The target was a cation transporter from Fusobacterium.

Target sequence: MFNKVKVVHSIPGRIRLLIPSLDKFPEQMKKHEHYITTIIKLKNGIKSVEFSYLTSKILIEYDKMKLKEQDIVDWLNKIWKIIVDNEDVYQGMSVDDVEKNVKRFFEMLKSELEGR

Starting nanobody, numbered sequentially along its chain: QVQLQESGGGLVQAGGSLRLSCAASGRALRRKNRGWYRQAPGKEREFVATILYGGDTNYADSVKGRFTISRDNAKNTVYLQMNSLKPEDTAVYYCAALPGSFFTRDYSTESVAYWGQGTQVTVSS

Structure prediction before any mutation:
């Protein structure tokens, strides 16, 4: 059974979710955060995405007239499942090697989202 | 379908041995790191053991020297050999597939990508 993302707090237009181990995310890779926030924002109606690395949380603000909480949760679960199911492409790489290929990994993820 | 299926649970006397198996189906699980977790009645699910795709292992302190995790990559199956069993080992044992994140070795239950349905192990005194 796939382990879905967990909601920490939610009100219309603003949702906070737990991203396990975000507090252990390599410092070297934090400057590339914009790749994943760009992917998240592909969903029409998402306004902002903020990572809180120290607390392992992500904060999403969205247009409550376009999206409901469940739309955000379903979207994030779709993205996370694609990342998890396609990790072959970067498994076994060093952080340096992943960083050198981060744009390619972003394009592959974007392609998988469009093909699904 | 991505699935994990545990087998091999049962009732065993203290001091005895038991071998759990976990078969995975689906290409998405073939190269994943795998683990065993357990949950005793009224307690939180806890880490027992992990094995990386490359074979490196890690164990909870409470089971070191008694339990051995292994994998057969050709069968996409992991095993947990449990020796010198104690009543406190009584729990539902869950097979897990972990995300292969190269950035972290987080074995927390929150970081597990896929769970099996669990198999009961009961150790009588």
């Amino acid at each position: 059974m796939f382990n879905k993302v967990k909601v920490v707090h939610s009100i219309p237009g603003r949702i906070r979710l737990l991203i396990p181990s975000l507090d252990k995310f390599p410092e070297q890779m934090k400057k590339h955060e914009h790749y994943i926030t760009t992917i998240i924002k592909l969903k029409n109606g998402i306004k902002s995405v903020e990572f809180s690395y120290l607390t392992s949380k992500i904060l999403i603000e969205y247009d409550k007239m376009k999206l409901k909480e469940q739309d955000i949760v379903d979207w994030l679960n779709k993205i996370w499942k694609i990342i998890v199911d396609n990790e072959d492409v970067y498994q076994g790489m060093s952080v340096d090697d992943v960083e050198k290929n981060v744009k390619r990994f972003f394009e592959m993820l974007k392609s998988e989202l469009e093909g699904r | 379908q991505v699935q994990l299926q545990e087998s091999g649970g049962g009732l065993v006397q203290a001091g005895g041995s038991l071998r759990l198996s976990c078969a995975a189906s689906g290409r998405a699980l073939r190269r994943k790191n795998r683990g065993w977790y357990r949950q005793a009645p009224g307690k939180e699910r806890e880490f027992v053991a992990t094995i990386l795709y490359g074979g490196d292992t890690n164990y909870a302190d409470s089971v070191k020297g008694r339990f051995t995790i292994s994998r057969d990559n050709a069968k996409n199956t992991v095993y947990l050999q449990m020796n010198s069993l104690k009543p406190e080992d009584t729990a539902v044992y869950y097979c897990a597939a972990l995300p292969g994140s190269f950035f972290t070795r987080d074995y927390s239950t929150e970081s597990v990508a896929y769970w099996g349905q669990g198999t009961q192990v009961t150790v009588s005194s």

Every structure and every effect on binding described here was predicted by computer, not measured.

## Trial 1: Positions 28 and 110

We begin with Ala28Met/Glu110Gln, which was predicted to bind far more weakly than the starting design, our first incumbent. In CDR1, Ala28 had rested against the target's Asp85, while Glu110 in CDR3 lay on its Leu18 and Pro20. The variant could not be placed reliably, so neither mutation could be singled out.

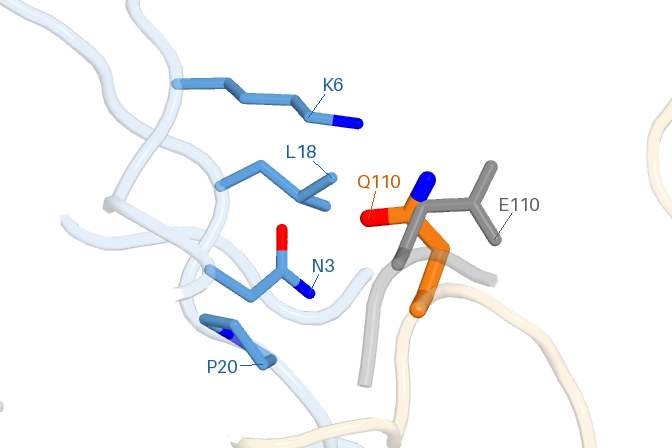
Glu110Gln near target Leu18 and Pro20, with the old side chain gray, the new one orange and target residues blue. Dashes in these pictures mark polar contacts in a single prediction; only those that persist from model to model count as bonds in the text.

## Trial 2: Positions 100 and 101

With Gly100Ser/Ser101Gly in CDR3, computed binding went up, and this became the incumbent. Position 100 kept its backbone hydrogen bond to the target's Glu87, and its new hydroxyl reached both that glutamate and target Gln91. Position 101, previously without a steady partner, now bonded to Glu87 through its backbone. Either mutation could have helped.

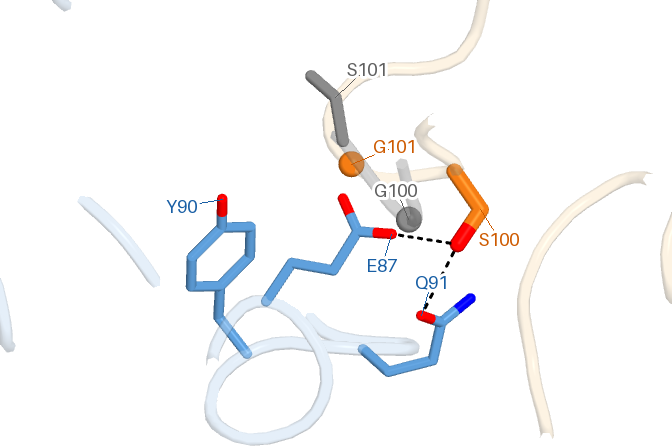
Gly100Ser/Ser101Gly beside target Glu87, Tyr90 and Gln91.

## Trial 3: Positions 28, 32 and 114

Ala28Leu/Lys32Ser/Tyr114Val was expected to reduce affinity sharply. Lys32 in CDR1 had formed a salt bridge with target Glu87, and Tyr114 in CDR3 had hydrogen-bonded to target Lys81 and Asp85. No dependable pose emerged. Losing the charge and the hydroxyl may have mattered, as may the added bulk at 28.

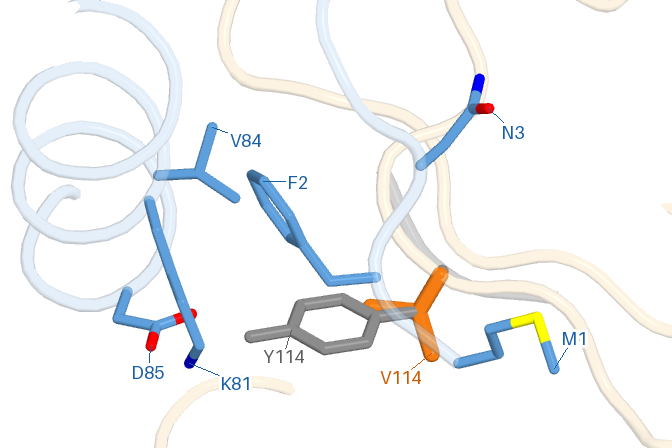
Tyr114Val, overlaid on the incumbent's pose, near target Met1, Phe2, Lys81 and Asp85.

## Trial 4: Positions 101, 110 and 113

Predicted affinity was much lower for Gly101Ile/Glu110Met/Ala113Leu. In the incumbent's CDR3, Gly101 and Ala113 made backbone hydrogen bonds to target Glu87 and Asn3 respectively, and Glu110 touched target Leu18. Bulky hydrophobic replacements may have disturbed the loop, but without a trustworthy pose that remained a guess.

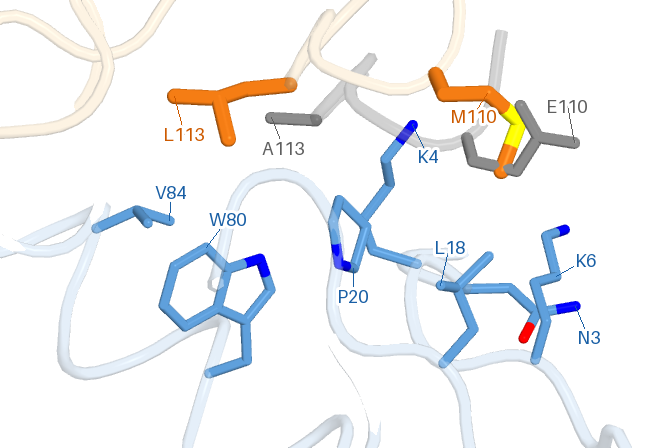
Glu110Met/Ala113Leu near target Asn3, Leu18, Trp80 and Val84.

## Trial 5: Positions 109, 110 and 113

Thr109Val/Glu110Asp/Ala113Val left computed binding about the same, so the incumbent stayed. Val113 kept the backbone bond to target Asn3 and added hydrophobic contact with target Trp80 and Val84, while Asp110 still touched target Leu18. Position 109, however, lost its own bond to Asn3. Gains and losses may have cancelled.

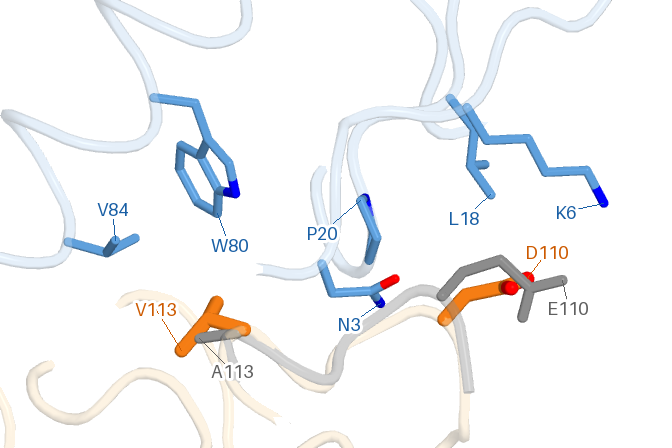
Glu110Asp/Ala113Val with target Asn3, Leu18, Trp80 and Val84.

## Trial 6: Position 105

Arg105Gly, in CDR3, was predicted to bind far more tightly and became the incumbent. The arginine had no stable partner, whereas the glycine's backbone hydrogen-bonded to target Ser21, which the binder's Asp106 released. Nearby, the binder's Phe102 traded target Val95 for Met29 and a backbone bond to Tyr90, and its Phe103 reached target Ile83. Glycine's flexibility plausibly let the loop seat both rings better.

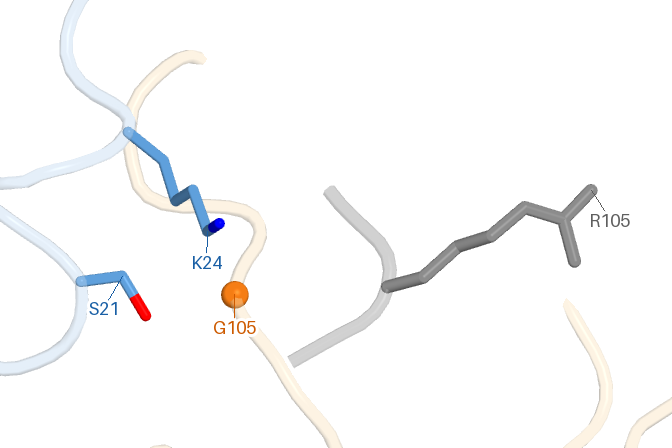
Arg105Gly near target Ser21 and Lys24, with the old binder overlaid on the new pose.

## Trial 7: Positions 103 and 110

Computed binding went down steeply with Phe103Tyr/Glu110Met. Phe103 had nestled against the target's Phe25, Trp80 and Ile83. Tyrosine lost the latter two, along with a backbone bond to target Ser21, while Met110 added contact with target Lys6. A hydroxyl may suit that hydrophobic patch poorly, although it was not tested alone.

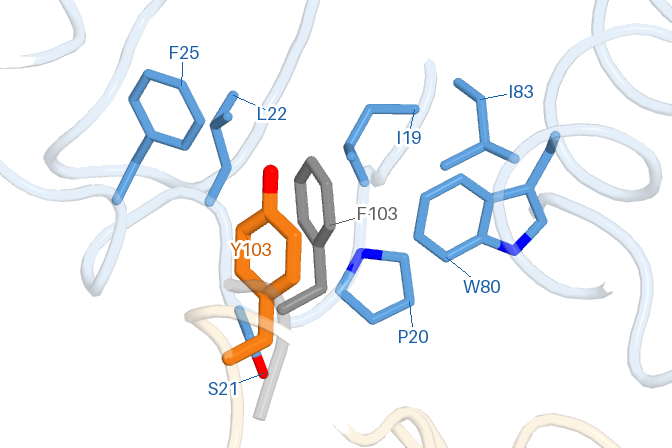
Phe103Tyr among target Ser21, Phe25, Trp80 and Ile83.

## Trial 8: Positions 111 and 112

The CDR3 variant Ser111Phe/Val112Asn was expected to be a much weaker binder. Ser111 had hydrogen-bonded to target Ser21, and the backbone of Val112 to target Asn3. Phenylalanine lacks the hydroxyl, and asparagine favors an extended backbone less than valine does. Either could have contributed, but the variant's placement was too uncertain to tell.

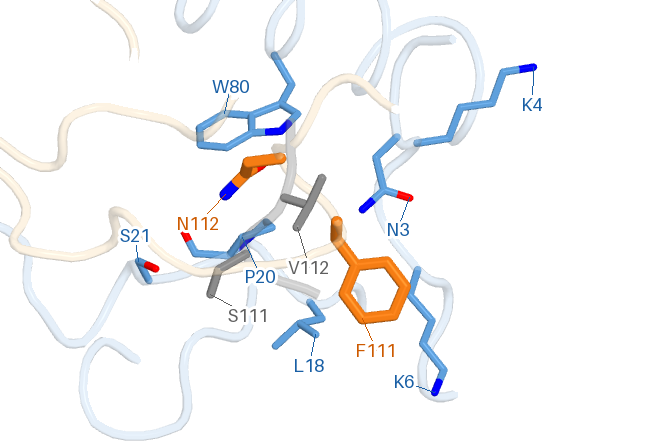
Ser111Phe/Val112Asn, overlaid on the incumbent's pose, near target Asn3 and Ser21.

## Trial 9: Positions 102 and 110

For Phe102Ile/Glu110Phe, predicted affinity was far lower. Phe102 had touched the target's Phe25, Pro26, Met29, Tyr90 and Val98, and the smaller isoleucine lost Met29 and Tyr90. Phe110 spread over more of the surface around target Leu18, but hydrogen bonds to target Asn86, Glu87 and Gln91 disappeared elsewhere. The extra packing apparently could not compensate.

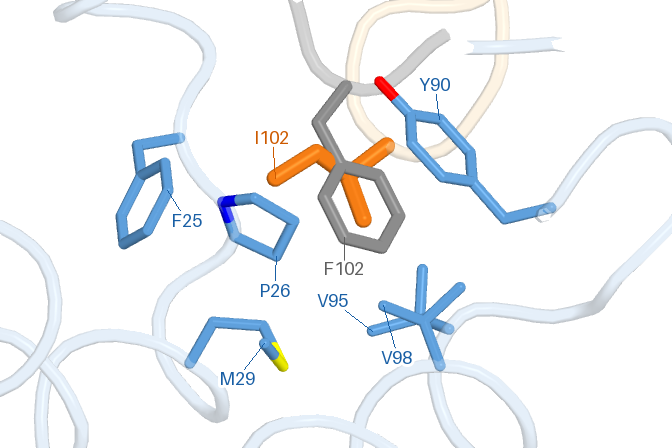
Phe102Ile among target Phe25, Pro26, Met29, Tyr90 and Val98.

## Trial 10: Position 101

Gly101Ser, which restored the original residue, was predicted to bind more weakly. Serine kept the backbone bond to target Glu87, added a side-chain bond to it and touched target Tyr90. Yet the binder's Arg27, Lys32 and Phe102 each lost a contact. Glycine's value here may lie in letting the surrounding interface settle.

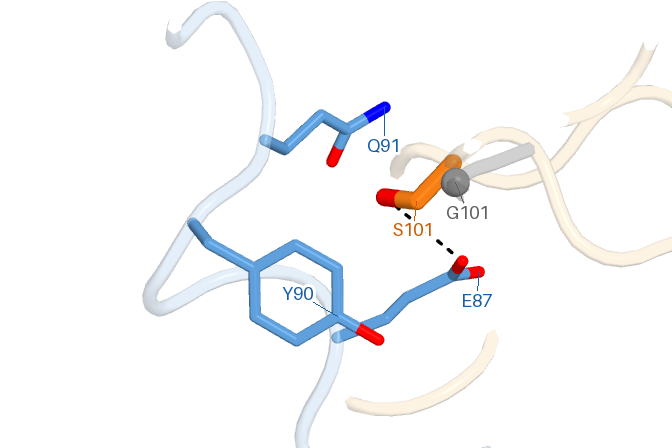
Gly101Ser beside target Glu87, Tyr90 and Gln91.

## Trial 11: Positions 32 and 103

Lys32Arg/Phe103Leu was expected to reduce affinity greatly. Lys32 had engaged target Val84 and Glu87, and Phe103 had lain against target Phe25, Trp80 and Ile83. Although charge and hydrophobicity were preserved, no reliable complex was predicted, suggesting that shape mattered at one or both sites.

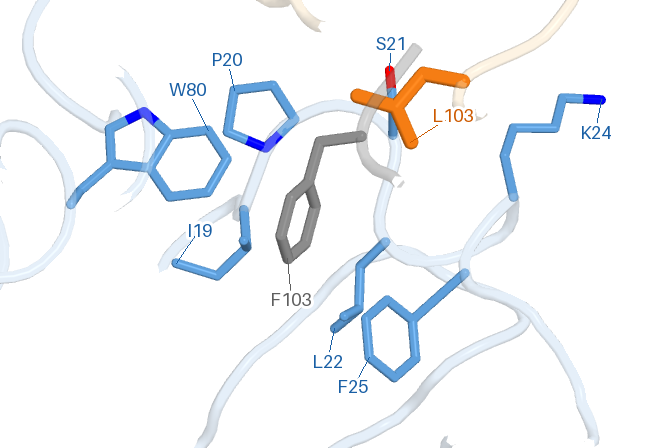
Phe103Leu, overlaid on the incumbent's pose, near target Ser21, Phe25 and Trp80.

## Trial 12: Positions 103 and 114

With Phe103Asp/Tyr114Trp, computed binding fell a long way. Aspartate brought a charge to a position facing hydrophobic residues, and tryptophan removed the hydroxyl that had bonded to target Lys81 and Asp85. Both were plausible costs, though there was no convincing pose in which to check them.

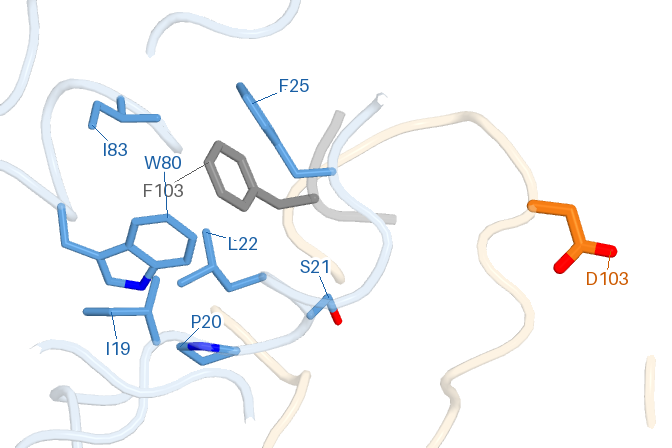
Phe103Asp, overlaid on the incumbent's pose, near target Phe25, Trp80 and Ile83.

## Trial 13: Positions 99, 104 and 113

Pro99Met/Thr104Ala/Ala113Val, all in CDR3, was expected to enhance affinity and became the incumbent. Where Pro99 had only grazed target Glu87, methionine lay against both it and target Val84. Val113 again reached target Trp80 and Val84, while position 104 stayed peripheral. Fuller packing around Val84 probably outweighed the hydrogen bonds lost by the binder's Ser100 and Phe102.

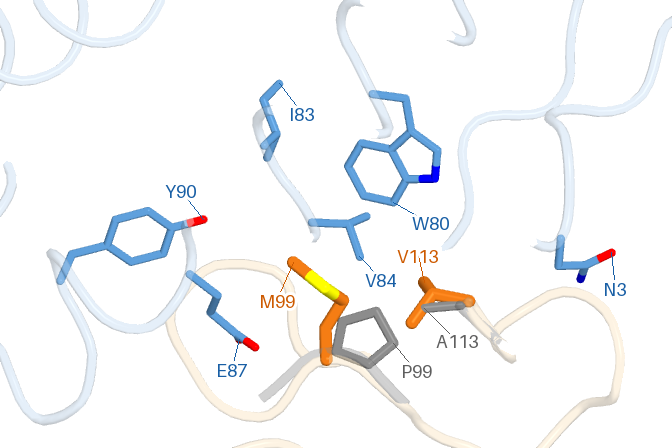
Pro99Met/Ala113Val near target Trp80, Val84 and Glu87.

## Trial 14: Positions 107 and 113

Tyr107Phe/Val113Ala was expected to be a weaker binder. Neither residue at CDR3 position 107 made steady contact with the target. Ala113 retained the backbone bond to target Asn3 but no longer reached target Trp80 and Val84, making that lost packing the likelier cause.

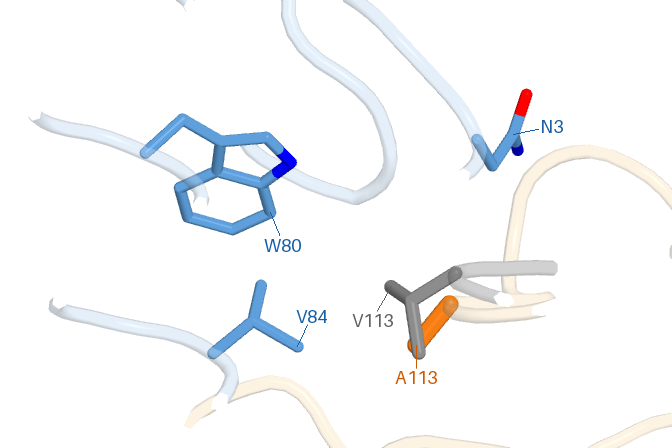
Val113Ala beside target Asn3, Trp80 and Val84.

## Trial 15: Position 99

Met99Thr alone made predicted affinity much lower. The short, branched threonine scarcely reached target Val84 and Glu87, and the pose shifted. The binder's Phe102 lost target Phe25, and its Phe103 lost target Ile83. Methionine's long, flexible side chain seemed to fill a space that neither threonine nor proline could.

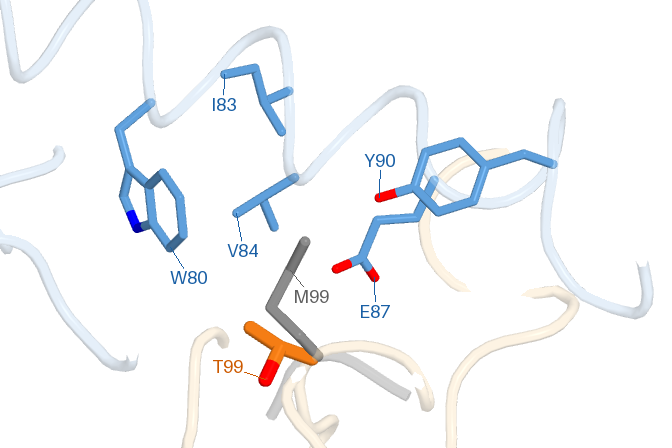
Met99Thr near target Ile83, Val84 and Glu87.

## Trial 16: Positions 27 and 31

In CDR1, Arg27Lys/Arg31Phe was predicted to bind far more weakly. Arg27 had made a hydrogen bond to target Asn86 and a salt bridge with target Asp88, while Arg31 leaned on target Gln91. This polar, acidic stretch may prefer arginines, but the variant could not be positioned with confidence, and the two effects could not be separated.

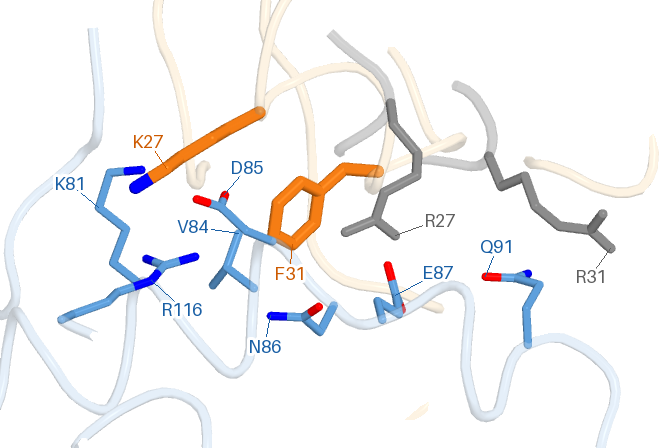
Arg27Lys/Arg31Phe, overlaid on the incumbent's pose, near target Asp85, Asn86 and Gln91.

## Trial 17: Position 32

Lys32Arg, this time on its own, sent computed binding sharply down. Arginine kept the salt bridge with target Glu87 and the bond to target Val84's backbone, but no longer packed against that valine. The binder's Met99 also lost Val84, and its Gly101 lost the bond to Glu87. The broader charged group may have crowded its neighbors.

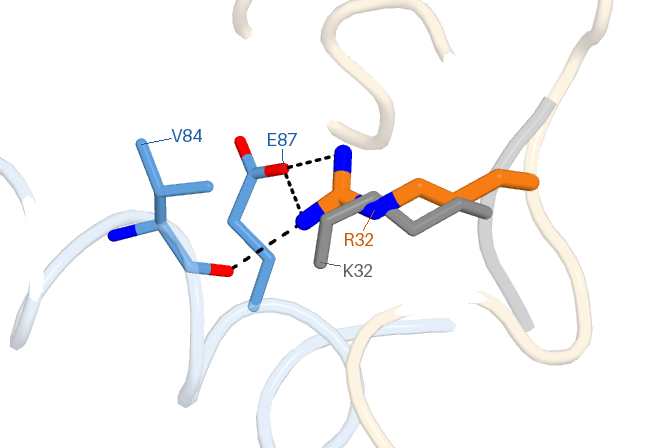
Lys32Arg beside target Val84 and Glu87.

## What the target wants

The best design was the incumbent from trial 13, carrying Pro99Met/Gly100Ser/Ser101Gly/Thr104Ala/Arg105Gly/Ala113Val. It was predicted to bind far more tightly than the start, with a confidently modelled interface.

Final sequence: QVQLQESGGGLVQAGGSLRLSCAASGRALRRKNRGWYRQAPGKEREFVATILYGGDTNYADSVKGRFTISRDNAKNTVYLQMNSLKPEDTAVYYCAALMSGFFAGDYSTESVVYWGQGTQVTVSS

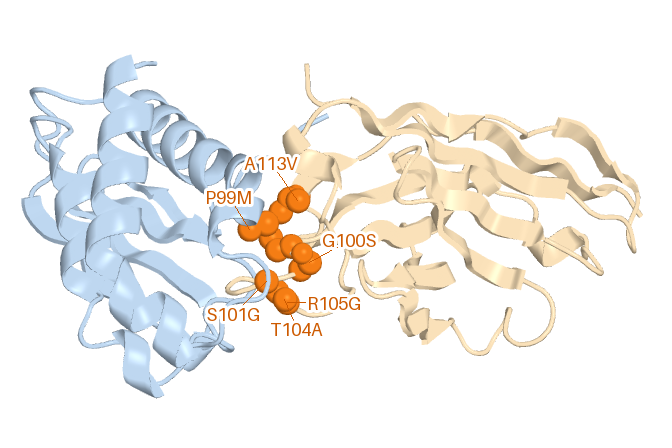
The whole final complex, with the target pale blue, the binder pale orange and side chains that differ from the start as orange spheres.

The predictions favored a hydrophobic core built from CDR3. Phe102 lay against the target's Phe25, Pro26, Met29, Tyr90 and Val98, and Phe103 against its Trp80, Ile83 and Tyr90. A long methionine at binder position 99, and probably a compact valine at 113, helped by covering target Val84. Glycine was preferred at 101 and 105, plausibly because it let the loop fit.

Around that core, the favored designs kept their polar anchors. The binder's Lys32 paired with target Glu87, Arg27 with target Asn86 and Asp88, Ser100 with target Gln91, and Tyr114 with target Lys81 and Asp85. The backbone at binder positions 112, 113 and 115 held the target's N-terminus.

The clearest things to avoid, each tested alone, were arginine at 32 or 105, threonine at 99 and serine at 101. Replacing either phenylalanine or Tyr114, or removing the acid at 110, also accompanied much lower predicted affinity, though always alongside other mutations. Overall, the predictions favored side chains that fitted without unsettling their neighbors over those that merely added local contacts.